# Mutating a nanobody against an actinomycete polyketide cyclase family protein

The starting design was a 112-residue nanobody, modelled with its three CDRs and part of its framework against loops and a helix of an actinomycete protein from the polyketide cyclase / dehydrase and lipid transport family. All structures and mutation effects here were computed, with none measured.

Target: MRSRHVSQVIHRDPGAVYDLAADVDNLPRWAAGLAKGELLREGDDLVVESPMGRVTLRFTERNPYLILDHDVTLPSGVVVHNPMRVLPHPEGAEVVFTIRQFEMTDAEFDRDIEAVAADLRRLQELAEASWPEESLPEQTLPEQTLPESAEQGPRETLPEQTAPQQSRPESRPPEN

Starting nanobody: EVQLVESGGGLVQAGGSLRLSCVASGISISGGAKAWYRQPPGNERDWVATIYGGSTGYADSVKGRFTVSRDNAKNTLYLQMNSLEPEDTATYYCWDFPYDIWGQGTLVTVSS

Numbering runs sequentially along each chain, without an antibody scheme. The binder's framework residues Tyr37 and Trp47 lay against the target's Ser50 to Gly53 loop, CDR2 reached target Phe102 and Glu103, and CDR3 rested on helix residues Glu108 and Arg111. Each mutant was made from, and compared with, the best design so far, called the template.

## CDR1 and the edge of CDR2

G31S changed a CDR1 glycine that only grazed target Glu103 and Glu108. With this mutation, the binder was predicted to bind much more strongly, and it became the template. Ser31 hydrogen-bonded to target Glu108, while binder Lys34 lost its salt bridge to that residue. A small hydroxyl donor apparently suited the carboxylate well enough to outweigh the loss.

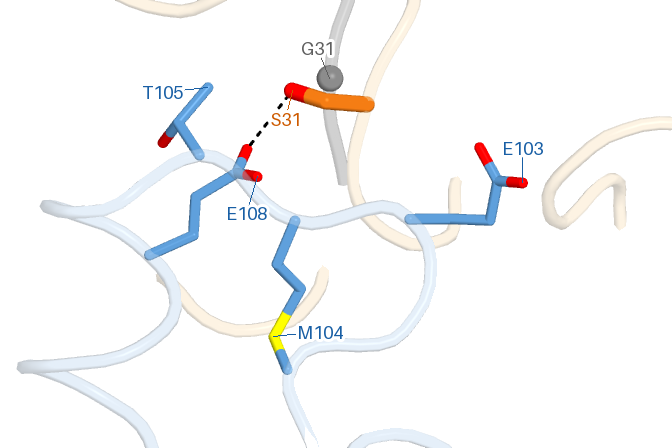
G31S near target Glu103 and Glu108, with the old side chain gray, the new one orange and target residues blue. Here and below, any dashes link polar atoms that lie close in one sampled model; the text goes by what most predictions agree on, which may be fewer bonds.

G57E replaced a CDR2 glycine in faint contact with target Pro75 and Ser76. Predicted binding trailed the template's by a wide margin, and no reliable pose emerged. There may have been no room for a side chain, or the backbone may have needed glycine's flexibility.

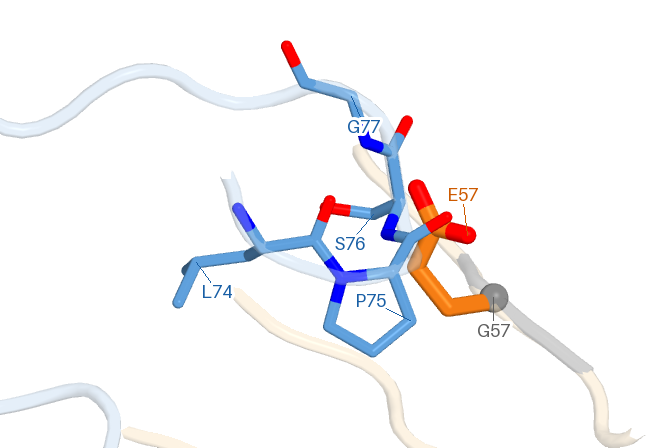
G57E overlaid on the template's pose, with target Leu74, Pro75 and Ser76.

G32F put a ring on a CDR1 glycine whose backbone hydrogen-bonded to target Glu108 and to the backbone of target Glu103. The change seemed to hurt modelled binding badly, leaving the placement uncertain. Such bonds require a close approach, which a bulky side chain probably obstructed.

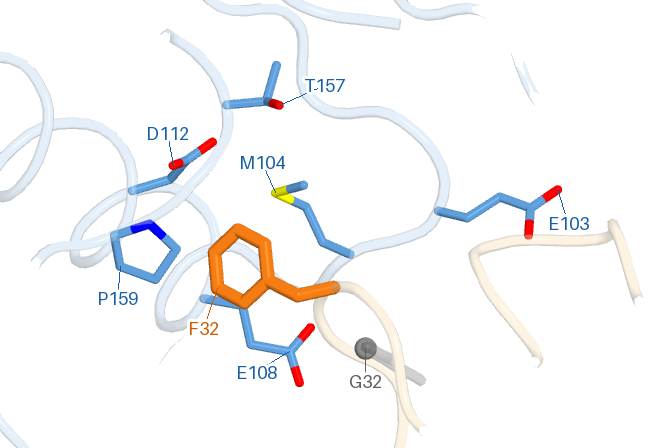
G32F with target Glu103, Met104 and Glu108.

S28R lengthened a CDR1 serine that just brushed target Glu108. Judged against the template, the predicted hold was far looser, with no dependable docking. Arginine near glutamate sounds attractive, and the sparse contacts did not explain this result.

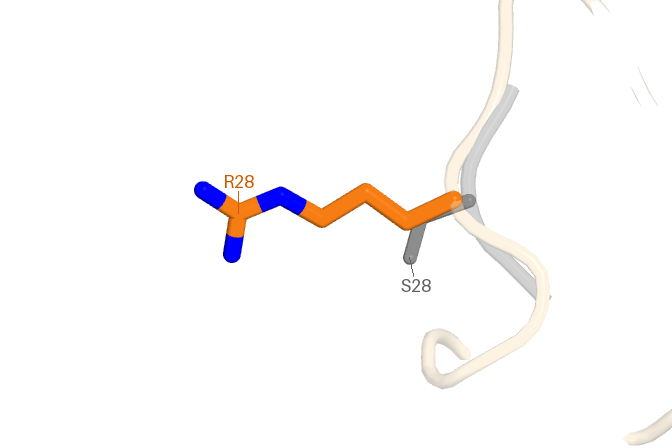
S28R overlaid on the template's pose, with no target residue close enough to draw.

## CDR3 against the helix

Y99D replaced a CDR3 tyrosine that lay against target Glu108 and hydrogen-bonded through its backbone to target Arg111. This mutant was expected to bind much less strongly, and it had no convincing pose. Aspartate removed the aromatic surface and brought negative charge near the glutamate, both plausible costs.

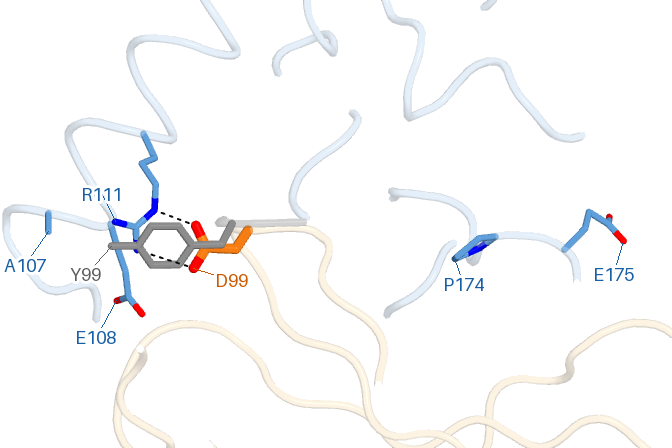
Y99D with target Ala107, Glu108 and Arg111.

Y99W gave that same tyrosine position a larger ring. Computed binding surpassed the template's, so Trp99 was carried forward alongside Ser31. The pose shifted, and the tryptophan covered target Ala107, Glu108 and Arg111. Charged side chains have hydrocarbon stems, and the broad indole likely made better use of that surface.

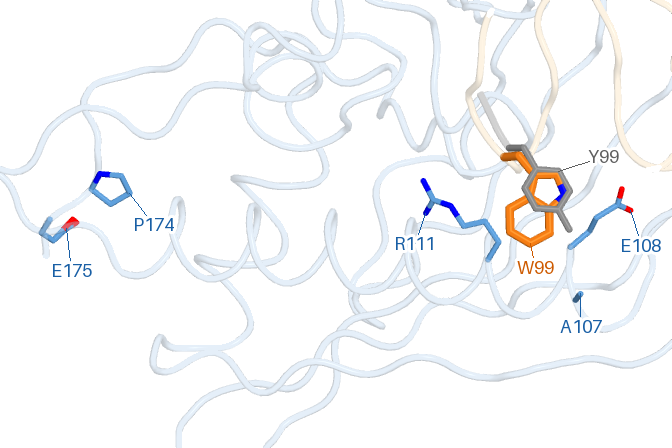
Y99W with target Ala107, Glu108 and Arg111.

## Small residues in CDR1 and CDR2

S31G restored the original glycine, removing the hydroxyl bonded to target Glu108. The change seemed very harmful to predicted binding. Gly31 again only skimmed target Glu103 and Glu108, the binder moved, and its Tyr52 lost the contact it had by then made with target Met52. This suggested that the serine helped position the wider interface.

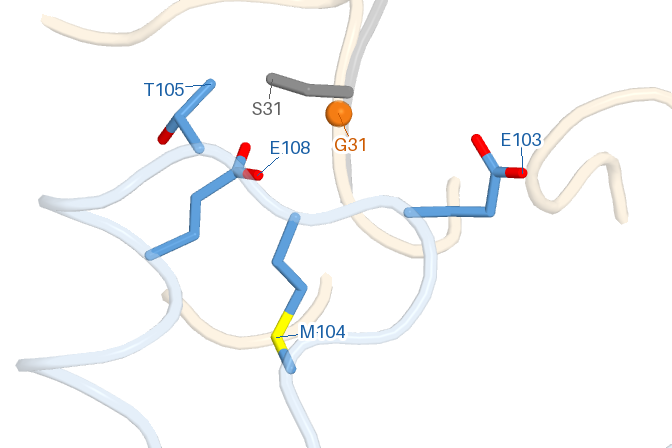
S31G with target Glu103 and Glu108.

G57A added just a methyl group to the glycine bordering target Pro75 and Ser76. Against the template, the modelled grip was much looser. The pose changed, Ala57 found no consistent partner, and binder Trp99 came off target Arg111. Since neutral alanine also fared poorly, crowding or backbone geometry explained this position better than glutamate's charge alone.

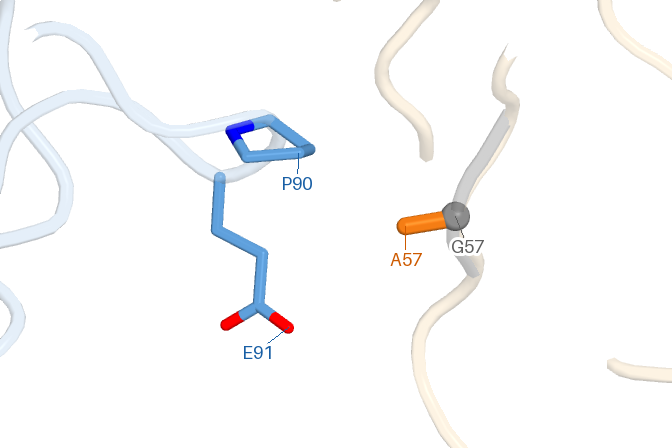
G57A with the template overlaid on the mutant's pose, showing target Pro90 and Glu91.

S31D swapped the serine bonded to target Glu108 for an acid. The resulting binder was predicted to bind far less strongly and could not be placed with confidence. Like glycine, ionized aspartate has no side-chain donor, and it would probably repel the glutamate as well.

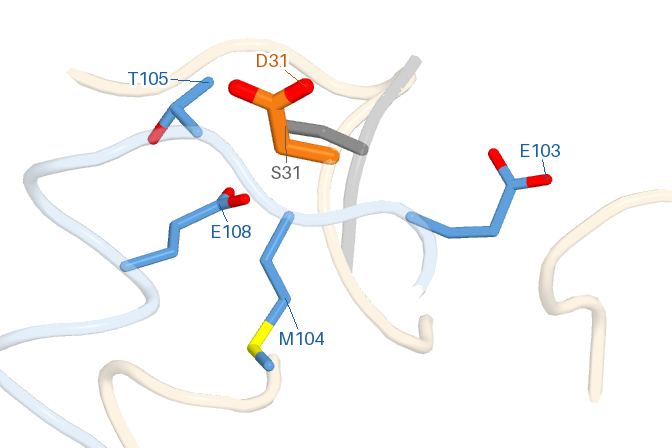
S31D overlaid on the template's pose, with target Glu103 and Glu108.

A33G removed a CDR1 methyl group that rested on target Met52. Predicted binding fell far behind the template's, with no trustworthy arrangement of the complex. Losing a small hydrophobic contact, loosening the loop, or both could have been responsible.

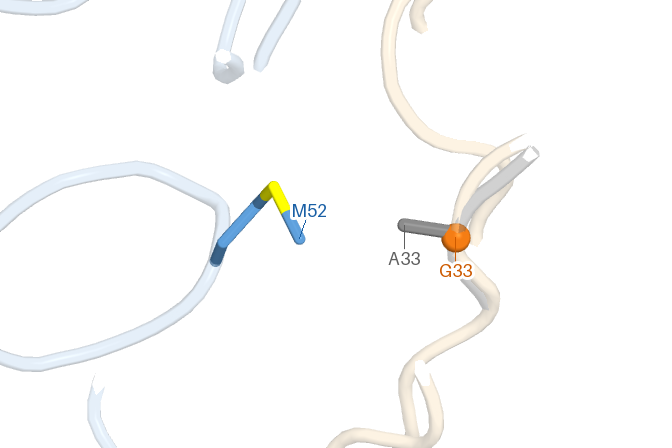
A33G overlaid on the template's pose, with target Met52.

T56P altered a CDR2 threonine that lightly touched target Ser76. The change seemed to help modelled binding, and Pro56 joined Ser31 and Trp99 in the template. The pose shifted, but the proline made the same marginal contact, so contacts did not account for the gain. Proline restricts the backbone and may have steadied a useful CDR2 shape.

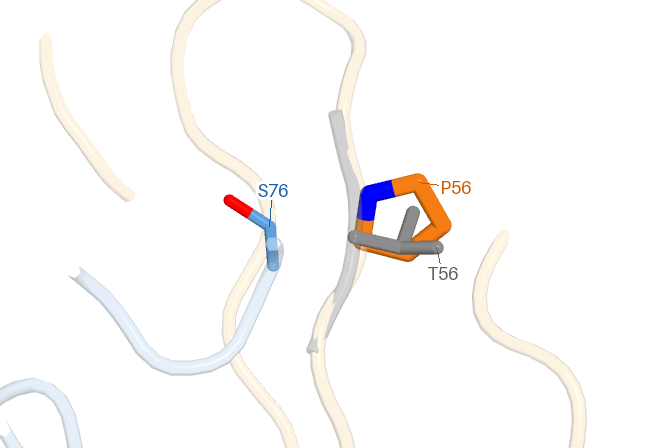
T56P with the preceding template overlaid on the mutant's pose, showing target Ser76.

G32N tried a polar side chain on the glycine whose backbone bonded to target Glu103 and Glu108. The predicted hold was far weaker than the template's, and the binding mode was unresolved. With asparagine and phenylalanine both disfavored, the position seemed to need glycine's small size or conformational freedom.

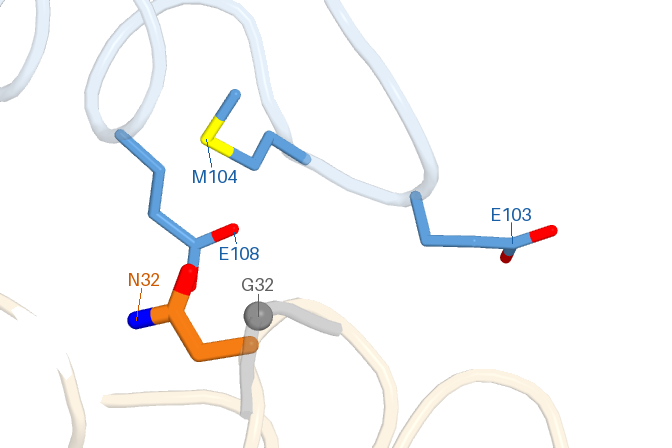
G32N overlaid on the template's pose, with target Glu103, Met104 and Glu108.

## Ring side chains in CDR2 and CDR3

Y52D replaced a CDR2 tyrosine that contacted target Met52, Leu74, Phe102 and Glu103 and hydrogen-bonded to the Phe102 backbone. The mutant was expected to bind much more weakly, and no credible pose was found. A short carboxylate presumably could neither fill this largely hydrophobic patch nor donate to its backbone.

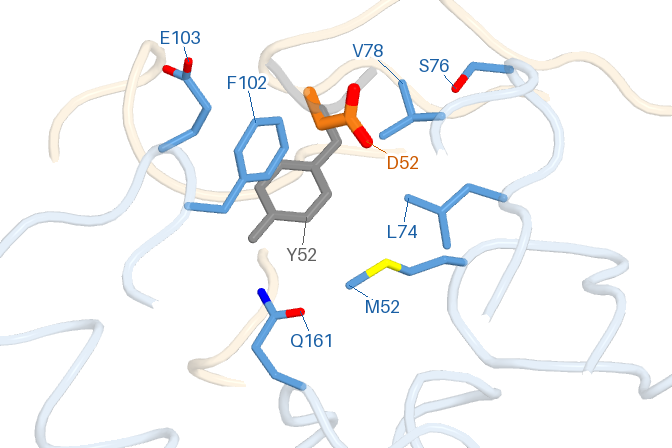
Y52D overlaid on the template's pose, with target Met52, Leu74, Phe102 and Glu103.

P98D changed a CDR3 proline nestled against target Glu108 and Arg111. Computed binding lagged far behind the template's, and the orientation became unreliable. Any attraction to the arginine was probably outweighed by the nearby glutamate and by losing proline's packing and rigidity.

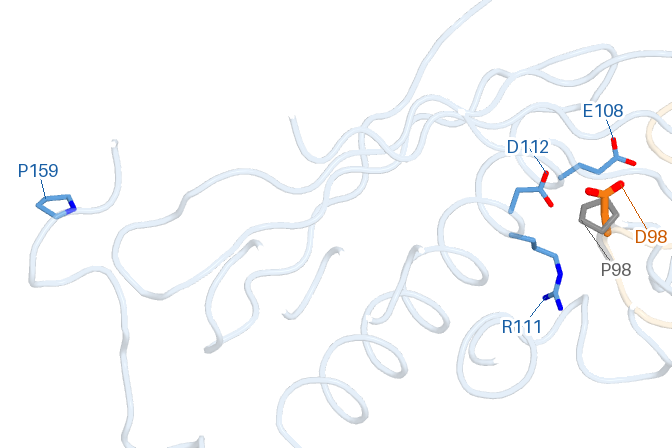
P98D with target Glu108, Arg111 and Asp112.

F97Y added a hydroxyl to a CDR3 phenylalanine that lay against target Met52 and Glu160. The change appeared to help predicted binding and was kept. In a shifted pose, Tyr97 contacted target Met52, Met104 and Asp112 and hydrogen-bonded to target Asp112 and Gln165. Binder Pro98 gained contact with target Met104, while binder Trp95 left target Met52. Tyrosine likely suited a spot where methionines bordered polar partners.

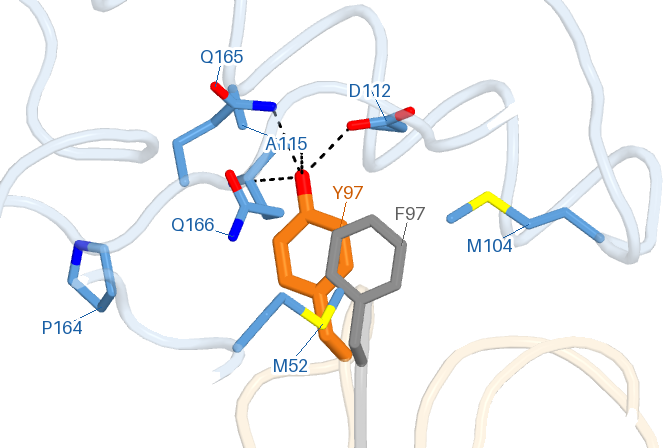
F97Y with target Met52, Met104, Asp112 and Gln165.

## The whole interface

The best design was G31S+T56P+F97Y+Y99W. It had a confidently modelled interface and was predicted to bind far better than the starting nanobody.

Final nanobody: EVQLVESGGGLVQAGGSLRLSCVASGISISSGAKAWYRQPPGNERDWVATIYGGSPGYADSVKGRFTVSRDNAKNTLYLQMNSLEPEDTATYYCWDYPWDIWGQGTLVTVSS

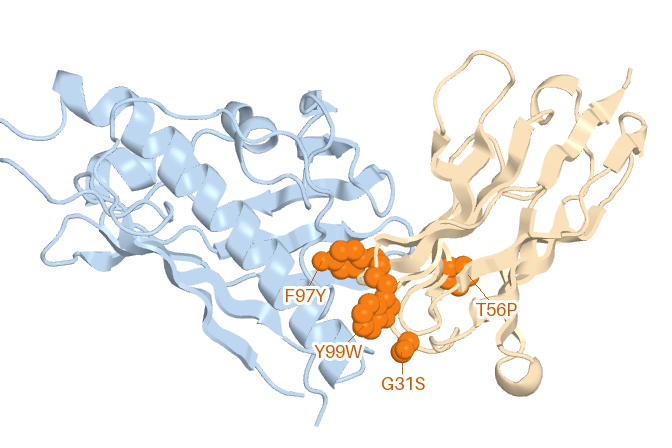
The final complex, with the target pale blue, the binder pale orange and the mutated side chains as orange spheres.

The predictions favored surrounding target Met52 with binder Ala33, Trp47, Thr50, Tyr52 and Tyr97. Binder Tyr37, Trp47 and Thr50 also hydrogen-bonded to that loop's backbone, and Trp95 rested on target Pro51, though these four positions were never varied.

Near target Glu103 and Glu108, the models preferred a small neutral donor at binder position 31 and glycine at 32. Along the helix, they favored a hydroxyl-bearing aromatic at binder 97, proline at 98 and a broad aromatic at 99. In CDR2, they favored tyrosine at 52, proline at 56 and glycine at 57.

The predictions argued against adding side chains at binder 32 or 57, trimming Ala33, or placing arginine at 28. Every acid introduced, at binder 31, 52, 57, 98 or 99, was strongly disfavored, although each also changed shape or packing, and binder Asp96 remained near target Glu108 in the final model. Overall, the models favored neutral hydrogen-bond donors and snug ring packing against this target.